# Editing a nanobody against a bacterial heme NO-binding domain

The starting design is a 126-residue nanobody modelled against a bacterial heme NO-binding domain-containing protein. All structures and binding effects here are computed, not measured, and may be mistaken.

Target sequence: MKGIVFNLMEEAVSAEFGEETWDRLLDEAGLDGAYTSLGSYDDAEVVRLVEVASRILGIAPQDVLRWFGQRAMPLLVARYPQFFAPHASTRAFLLTLNSLIHPEVRKLYPGATPPVFDFDTSDSDTLVIGYNSARRLCALAEGFMQGAAAHYGQAARLTQPRCMHDGADKCVFHVQFTA

Starting nanobody: QVQLVESGGGLVQAGGSLRLSCAVSGRVSSLNSMGWFRQAPGKEREFVAGIERIGGKTYVADSAKGRFTISRDNAKNSVYLQMDSLKPEDTALYYCAAAEYIPPESFDRPNRYLYWGQGTQVTVSS

Computed backbone of the complex, before any changes:
Amino acid sequence: MKGIVFNLMEEAVSAEFGEETWDRLLDEAGLDGAYTSLGSYDDAEVVRLVEVASRILGIAPQDVLRWFGQRAMPLLVARYPQFFAPHASTRAFLLTLNSLIHPEVRKLYPGATPPVFDFDTSDSDTLVIGYNSARRLCALAEGFMQGAAAHYGQAARLTQPRCMHDGADKCVFHVQFTA
Amino acid sequence: QVQLVESGGGLVQAGGSLRLSCAVSGRVSSLNSMGWFRQAPGKEREFVAGIERIGGKTYVADSAKGRFTISRDNAKNSVYLQMDSLKPEDTALYYCAAAEYIPPESFDRPNRYLYWGQGTQVTVSS
């Protein structure tokens, strides 16, 4: 996991709950918090932070991940407006993830391993999105999609007919965007 | 399937109080943004107050500041609107609404809310 993910998490948690909450998450997770954006860190450190946050806030780990994705997206827009500005809609943005956005992320953050999404565009109203990653972070991906929709002035109606956390081989989202 | 059911409306005299409730069912854990809107006959739907599930930040329209308080009980999956110092101009149909995420600058925008209740009538007599 690249250090920018931890930097975004620190910023989102500090803005919502204060810096003392971030320090407590680090202490209880047994982490020193010395994250640099270009550094590479064990994925288990994200999992530990999410588990501690789940306990402290009294919400499920998947809800923590979804919340983080939602809040991280405006921070990414502020840092990298060039990734978002060319698109007129959330659907258009998401369809460029594999071919444009993720290649640029790998250039900016050497060693980054962003997920590869599957898209079914056969229905103009419903975008079908497959998520398959060893990290098993589909709730985070959901949160990012909702945050992206908010950026483009849309709402995202998501359903998840298949989920890796329920024993499926991948997560599948059905997404409708409204203006 | 998310469903929202409002209750607590009724007839009250000016200067009185009411507490509206919105019970949420279905996949409630994914709903971070909740709000109250109102609509008087022949008028546009108007934002009253909103609340975030995680963090508990609240938003209150200028017309309701100091009189109305929004709160949330996550254990009961319920949102409340405490309305004090009611005026005849508060007479309206009050709607509960929700979405998975609404950014702070858009909390007053009805088109950002995906799920809506049927509404509860509040009538304030002079």

Numbering runs sequentially along each chain, without an antibody scheme. In CDR3, binder Y101 lies against the target's helical residues Q70, R71, Q146, G147 and A150, flanked by E100 on target Q146 and P103 on target A150. Binder R112 meets target loop residue G153, and L114 rests on target strand residues A155 and R157.

In CDR2, I54 contacts target I59 and W67, while E52 and R53 form salt bridges with target R71 and D63, respectively. Like charges sit close together at binder E52 and target E16, and at CDR1 residue R27 and target R66.

Each candidate is made from the parent sequence, the best design so far. Its edits carry forward only if it improves on that parent.

## Candidate 1: G to D at position 55, Y to F at position 115

The predicted effect of D55 with F115 on target binding is strongly unfavorable. In the parent, G55 grazes target E16 and F17, and Y115 grazes target R157. The candidate has no reliable placement. An aspartate beside E16 may be repelled, but the two edits are not separated.

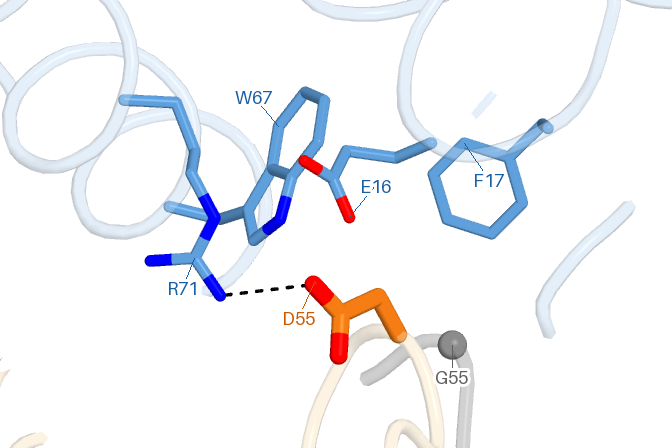
G to D at binder position 55 near target E16, F17, W67 and R71, with the old residue gray, the new one orange and target residues blue. These views use one predicted model apiece and draw its polar contacts as dashes; the description keeps to bonds found in a majority of the models.

## Candidate 2: N to Y at position 111, R to N at position 112

On this prediction, Y111 with N112 would make binding much weaker. Binder N111 originally brushes target A179, and R112 lies against target G153. No dependable pose emerges afterward. The ring may crowd the interface edge, or the short, polar asparagine may cover the target loop poorly.

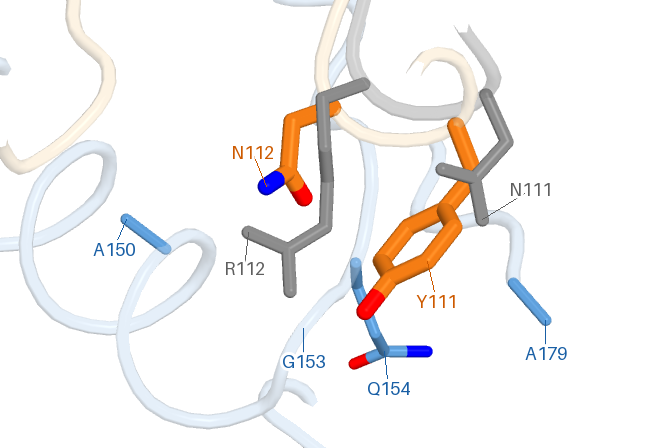
N to Y at position 111 and R to N at position 112, near target G153, Q154 and A179.

## Candidate 3: E to Y at position 52, Y to K at position 101

According to the structural model, Y52 with K101 greatly decreases binding. The edits remove the acid paired with target R71 and the ring lying across the target helices. The new pose is uncertain, but lysine plausibly makes a poor substitute, lacking a flat face and bringing positive charge toward R71.

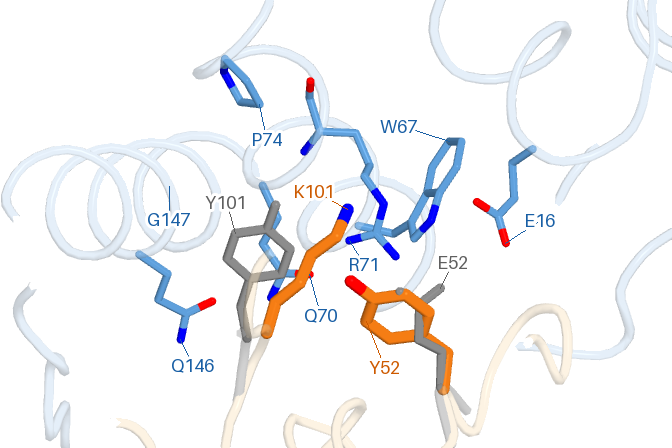
E to Y at position 52 and Y to K at position 101, laid onto the parent pose near target E16, Q70, R71 and Q146.

## Candidate 4: V to T at position 28, E to R at position 52

Versus the parent sequence, T28 with R52 is predicted to bind far worse. Binder V28 has no consistent target contact, so suspicion falls on position 52, where a long, positive side chain replaces the partner of target R71. Without a trustworthy pose, repulsion remains an inference.

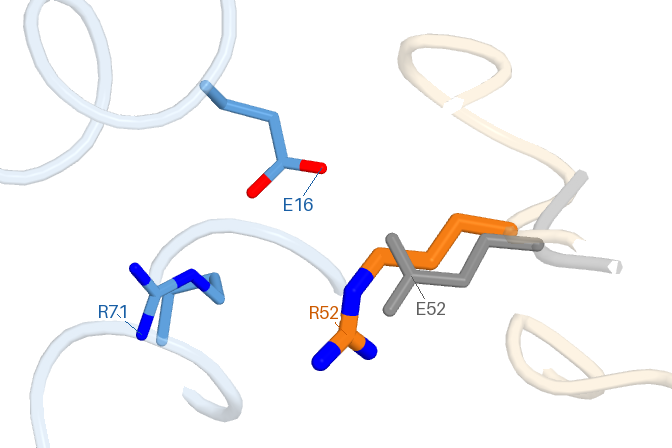
E to R at position 52, with target E16 and R71.

## Candidate 5: R to D at position 112, L to R at position 114

Here is what D112 with R114 does to this binder: it sharply lowers predicted affinity. The original residues cover target G153, A155 and R157, and their replacements cannot be placed reliably. Arginine at 114 could repel target R157, while aspartate offers little nonpolar surface to the loop.

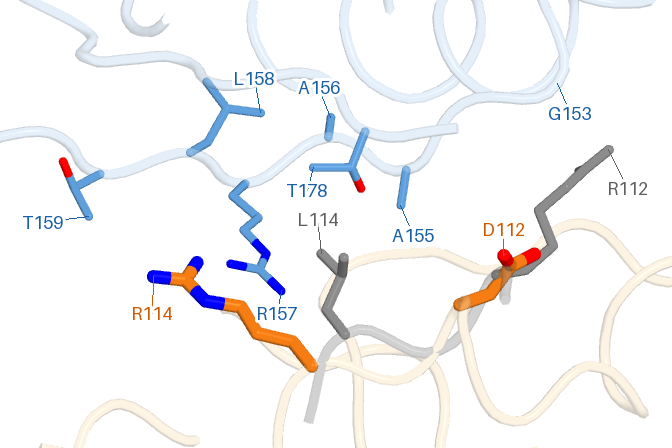
R to D at position 112 and L to R at position 114, near target G153, A155 and R157.

## Candidate 6: N to D at position 32, R to L at position 112

Our model suggests that D32 with L112 hardly affects recognition of the target. Binder N32 only skims target Q70 and R71, whereas D32 forms a salt bridge with R71. Position 112 trades contact with target G153 for Q154. These plausible interactions bring no net gain here, so the parent stays.

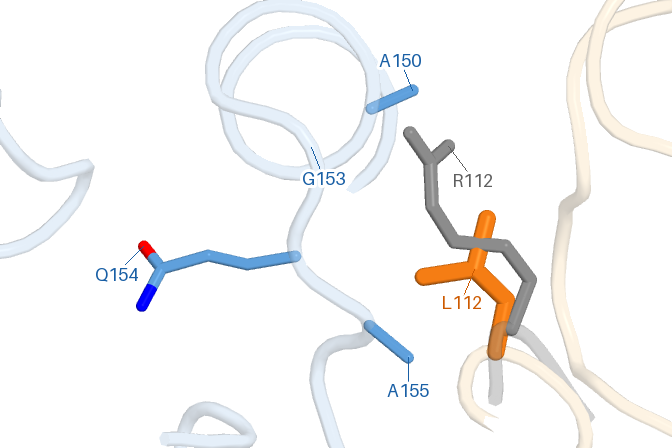
R to L at position 112, with target A150, G153, Q154 and A155.

## Candidate 7: R to Y at position 53, Y to K at position 115

For target binding, Y53 with K115 is computed to be highly unfavorable. Tyrosine cannot keep the salt bridge from binder R53 to target D63, and lysine puts a positive charge where Y115 approaches target R157. The pose is unresolved, and this pair alone cannot show which change matters.

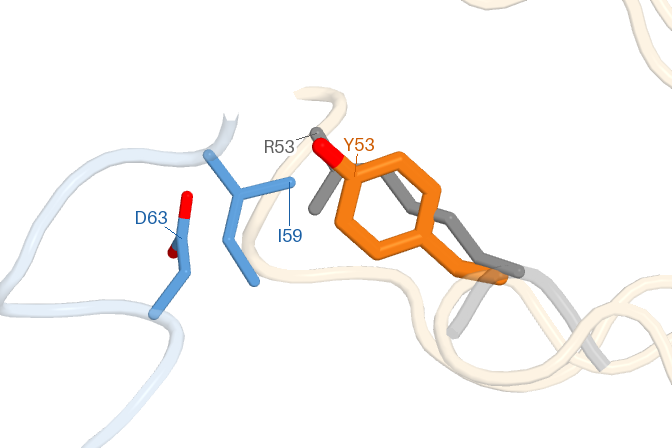
R to Y at position 53, with target I59 and D63.

## Candidate 8: L to Y at position 114, Y to F at position 115

On this prediction, Y114 with F115 would leave binding far weaker. Binder L114 fits against target A155 and R157, where a ring may be too bulky, though no credible pose confirms it. F115 also appears in candidate 1, so losing that tyrosine hydroxyl is another possible cause.

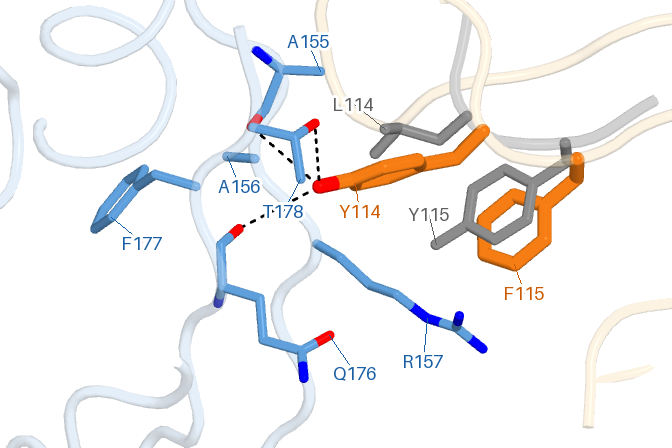
L to Y at position 114 and Y to F at position 115, near target A155, A156 and R157.

## Candidate 9: Y to D at position 101, Y to Q at position 115

The structural model has D101 with Q115 decreasing binding severely. Both rings are gone, one from the broad patch around target Q70 and G147, the other from beside target R157. No convincing complex results. A small, charged aspartate probably cannot cover the surface that binder Y101 occupies.

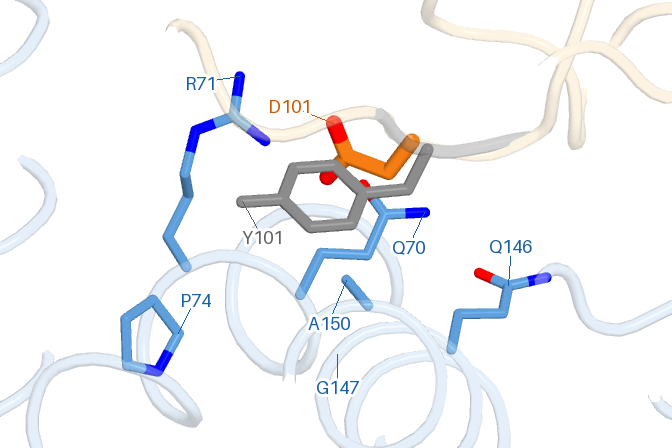
Y to D at position 101, laid onto the parent pose near target Q70, R71, G147 and A150.

## Candidate 10: R to L at position 112, Y to F at position 113

Compared with the parent sequence, L112 with F113 is expected to bind about equally well. Position 112 again shifts from target G153 to Q154, and neither ring at 113 makes lasting target contact. The charge of binder R112 appears dispensable, but neither edit is retained.

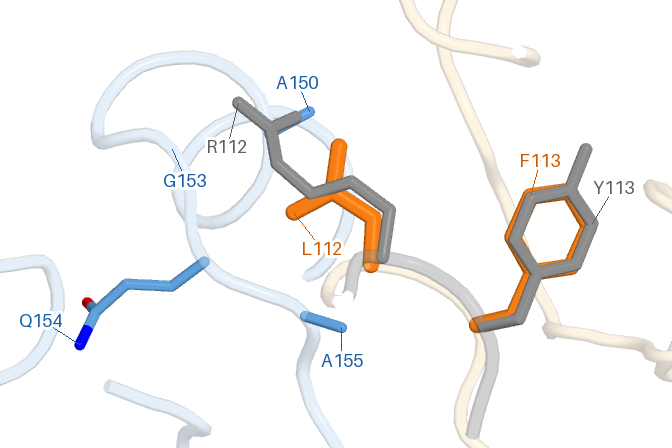
R to L at position 112 and Y to F at position 113, near target G153 and Q154.

## Candidate 11: Y to F at position 101, E to G at position 105

In this binder, F101 with G105 keeps predicted affinity essentially unchanged. Phenylalanine holds the tyrosine's contacts with target Q70, R71, G147 and A150, losing Q146, while the backbone of binder E100 gains a hydrogen bond to Q70. Position 105 has no stable contact either way. The ring at 101 seems to matter more than its hydroxyl. The starting design remains the parent.

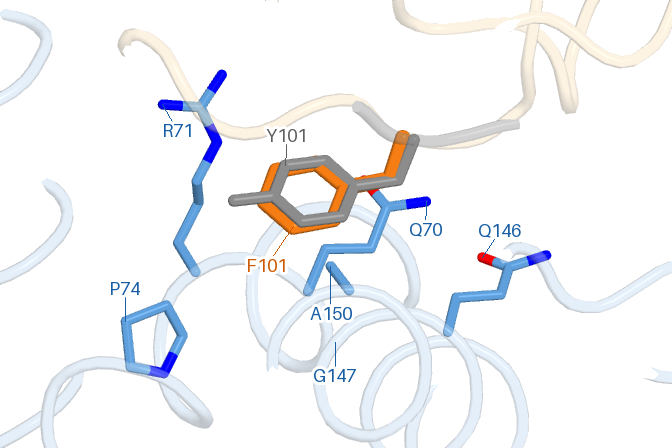
Y to F at position 101, with target Q70, R71, Q146, G147 and A150.

## Candidate 12: E to R at position 52, E to I at position 100

Our model suggests that R52 with I100 greatly hinders recognition. In the parent, E52 pairs with target R71 and E100 leans on target Q146. The candidate's placement is uncertain. Its resemblance to candidate 4 points toward arginine conflicting with R71, although the branched isoleucine could contribute.

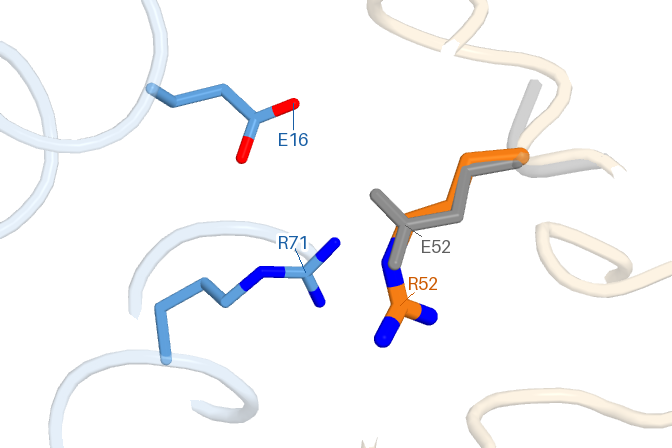
E to R at position 52, laid onto the parent pose beside target E16 and R71.

## Candidate 13: E to L at position 100, P to L at position 103

The predicted effect of L100 with L103 is favorable. Binder L100 keeps the contact with target Q146 and also reaches A156, while L103 sits on target A150 as proline did. Nonpolar side chains plausibly suit this alanine-bearing surface, and leucine avoids the cost of partly burying glutamate. Neither edit is isolated, and both enter the parent sequence.

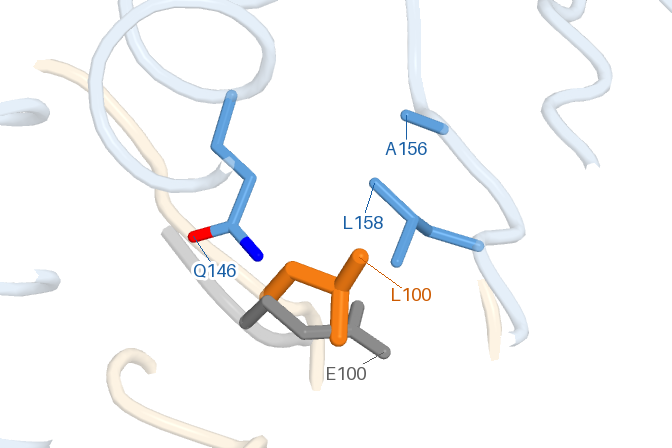
E to L at position 100, with target Q146, A156 and L158.

## Candidate 14: R to Y at position 53, G to S at position 55

On this prediction, Y53 with S55 would make binding little different. Position 53 loses its salt bridge to target D63 and finds no steady replacement. Serine turns glycine's faint approach to target E16 and F17 into real contact, including a hydrogen bond to E16. Elsewhere, the binder L100 backbone gains a hydrogen bond to target Q70, and Y101 loses target Q146. Gains and losses may cancel, and the parent stays. Tolerance of Y53 here casts suspicion on K115 in candidate 7.

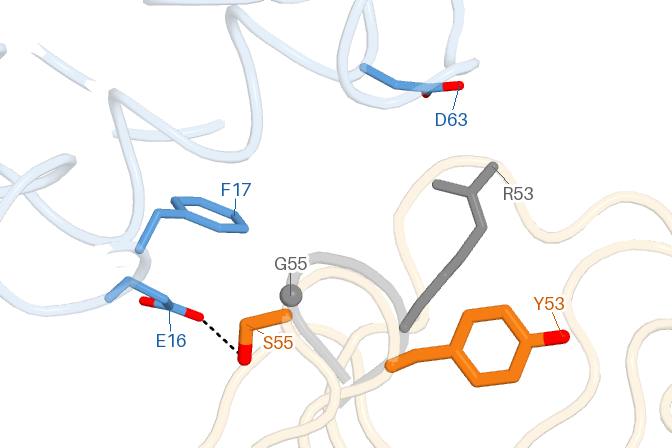
R to Y at position 53 and G to S at position 55, near target E16, F17 and D63.

## Candidate 15: N to D at position 32, R to L at position 112

According to the structural model, D32 with L112 increases binding on this parent. Binder D32 again turns a marginal contact into a salt bridge with target R71, and L112 now keeps target G153 while adding Q154. Binder N111 gains a hydrogen bond to the target A179 backbone, and L114 reaches target A156.

The same pair is neutral in candidate 6, so L100 and L103 may seat CDR3 in a way that lets it help. Both edits carry forward.

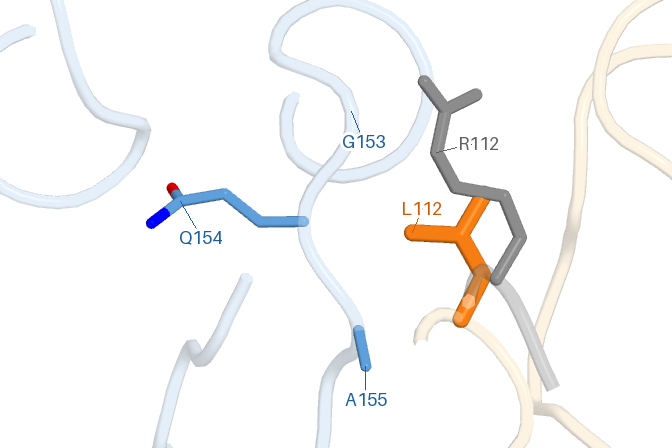
R to L at position 112, with target G153, Q154 and A155.

## Candidate 16: E to V at position 52, L to A at position 114

Versus the parent sequence, V52 with A114 is predicted to bind better. Valine only brushes target E16 and R71, giving up the salt bridge but removing an acid from beside E16. With binder D32 already paired to R71, that trade may be cheap.

Alanine gives up leucine's side-chain contacts with target A155, A156 and R157 for a backbone hydrogen bond to R157, perhaps because a smaller residue lets the chains approach. Binder Y115 settles against R157 and L103 reaches target P74, although N111 loses its bond to target A179. Both edits join the parent.

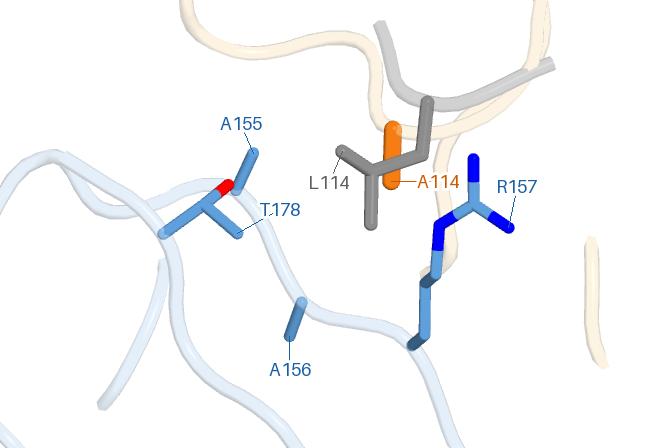
L to A at position 114, with target A155, A156, R157 and T178.

## Candidate 17: I to A at position 54, Y to L at position 101

Here is what A54 with L101 does: it lowers computed affinity by a wide margin. Binder I54 spans target I59, D63 and W67, but alanine keeps only W67. L101 holds target Q70 and A150 while losing R71, Q146 and G147, and binder L103 slips off target P74. Both patches lose coverage, so either edit or both may be responsible. Neither is kept.

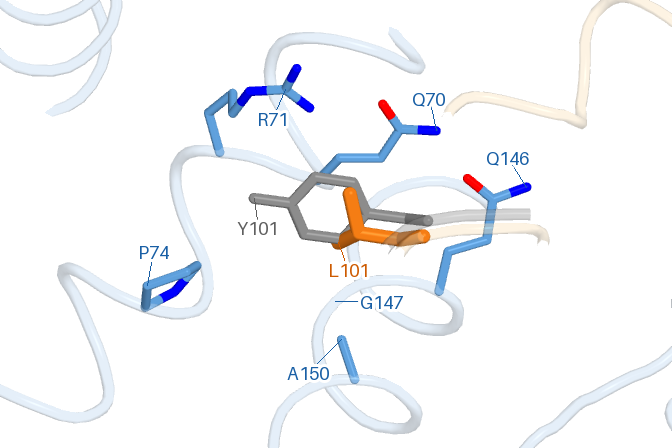
Y to L at position 101, with target Q70, R71, Q146, G147 and A150.

## Candidate 18: S to N at position 29, G to L at position 55

Our model suggests that N29 with L55 hinders recognition of the target. Position 29 keeps its backbone hydrogen bond to target R66. Where G55 merely skims target F17, leucine presses against E16, F17 and W67. Binder S30 gains a backbone hydrogen bond to target Q146, and D32 adds contact with target Q70.

However, binder R53 loses its salt bridge to target D63, I54 leaves target W67, and L103 leaves target P74. The bulky leucine may displace its CDR2 neighbors. The parent stays.

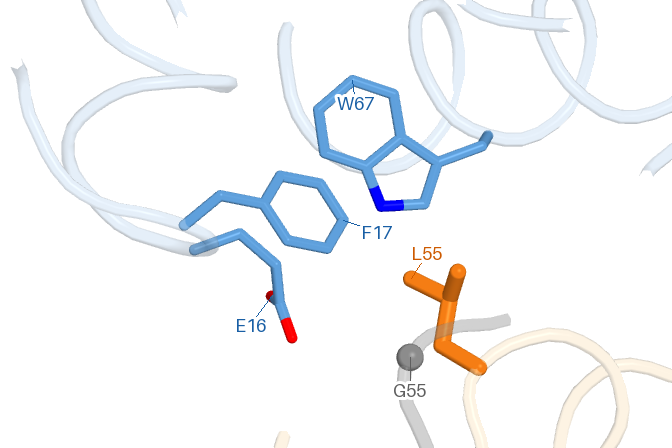
G to L at position 55, with target E16, F17 and W67.

## The resulting design

Candidate 16 is the best overall, predicted to bind far better than the start. It carries D32, V52, L100, L103, L112 and A114.

Final sequence: QVQLVESGGGLVQAGGSLRLSCAVSGRVSSLDSMGWFRQAPGKEREFVAGIVRIGGKTYVADSAKGRFTISRDNAKNSVYLQMDSLKPEDTALYYCAAALYILPESFDRPNLYAYWGQGTQVTVSS

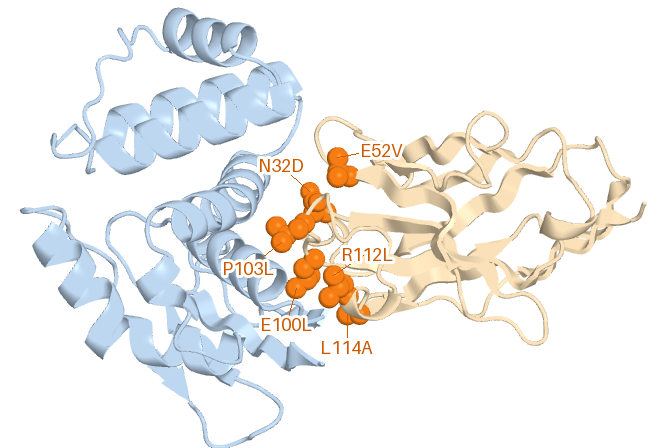
The whole final complex, with the target pale blue, the binder pale orange and side chains that differ from the start as orange spheres.

## What this target wants from a binder

The predictions favor an aromatic ring at binder position 101, either tyrosine or phenylalanine, across the target helices. Around it they favor leucines at 100, 103 and 112, covering target Q146 and A156, P74 and A150, and G153 and Q154, respectively. Beside target R157, the preferred arrangement is a small residue at 114, bonding through its backbone, with tyrosine at 115.

An acid at binder 32 serves target R71, and with it present, a small neutral residue suits 52. The favored CDR2 keeps I54 on target I59 and W67, with glycine at 55. Its R53 salt bridge to target D63 appears replaceable when serine occupies 55.

The predictions argue against charged or aliphatic replacements at 101, arginine or tyrosine at 52 and 114, acid or bulk at 55, and replacing Y115. Because every edit is tested in a pair, these preferences are inferences, and they can shift with the surrounding sequence.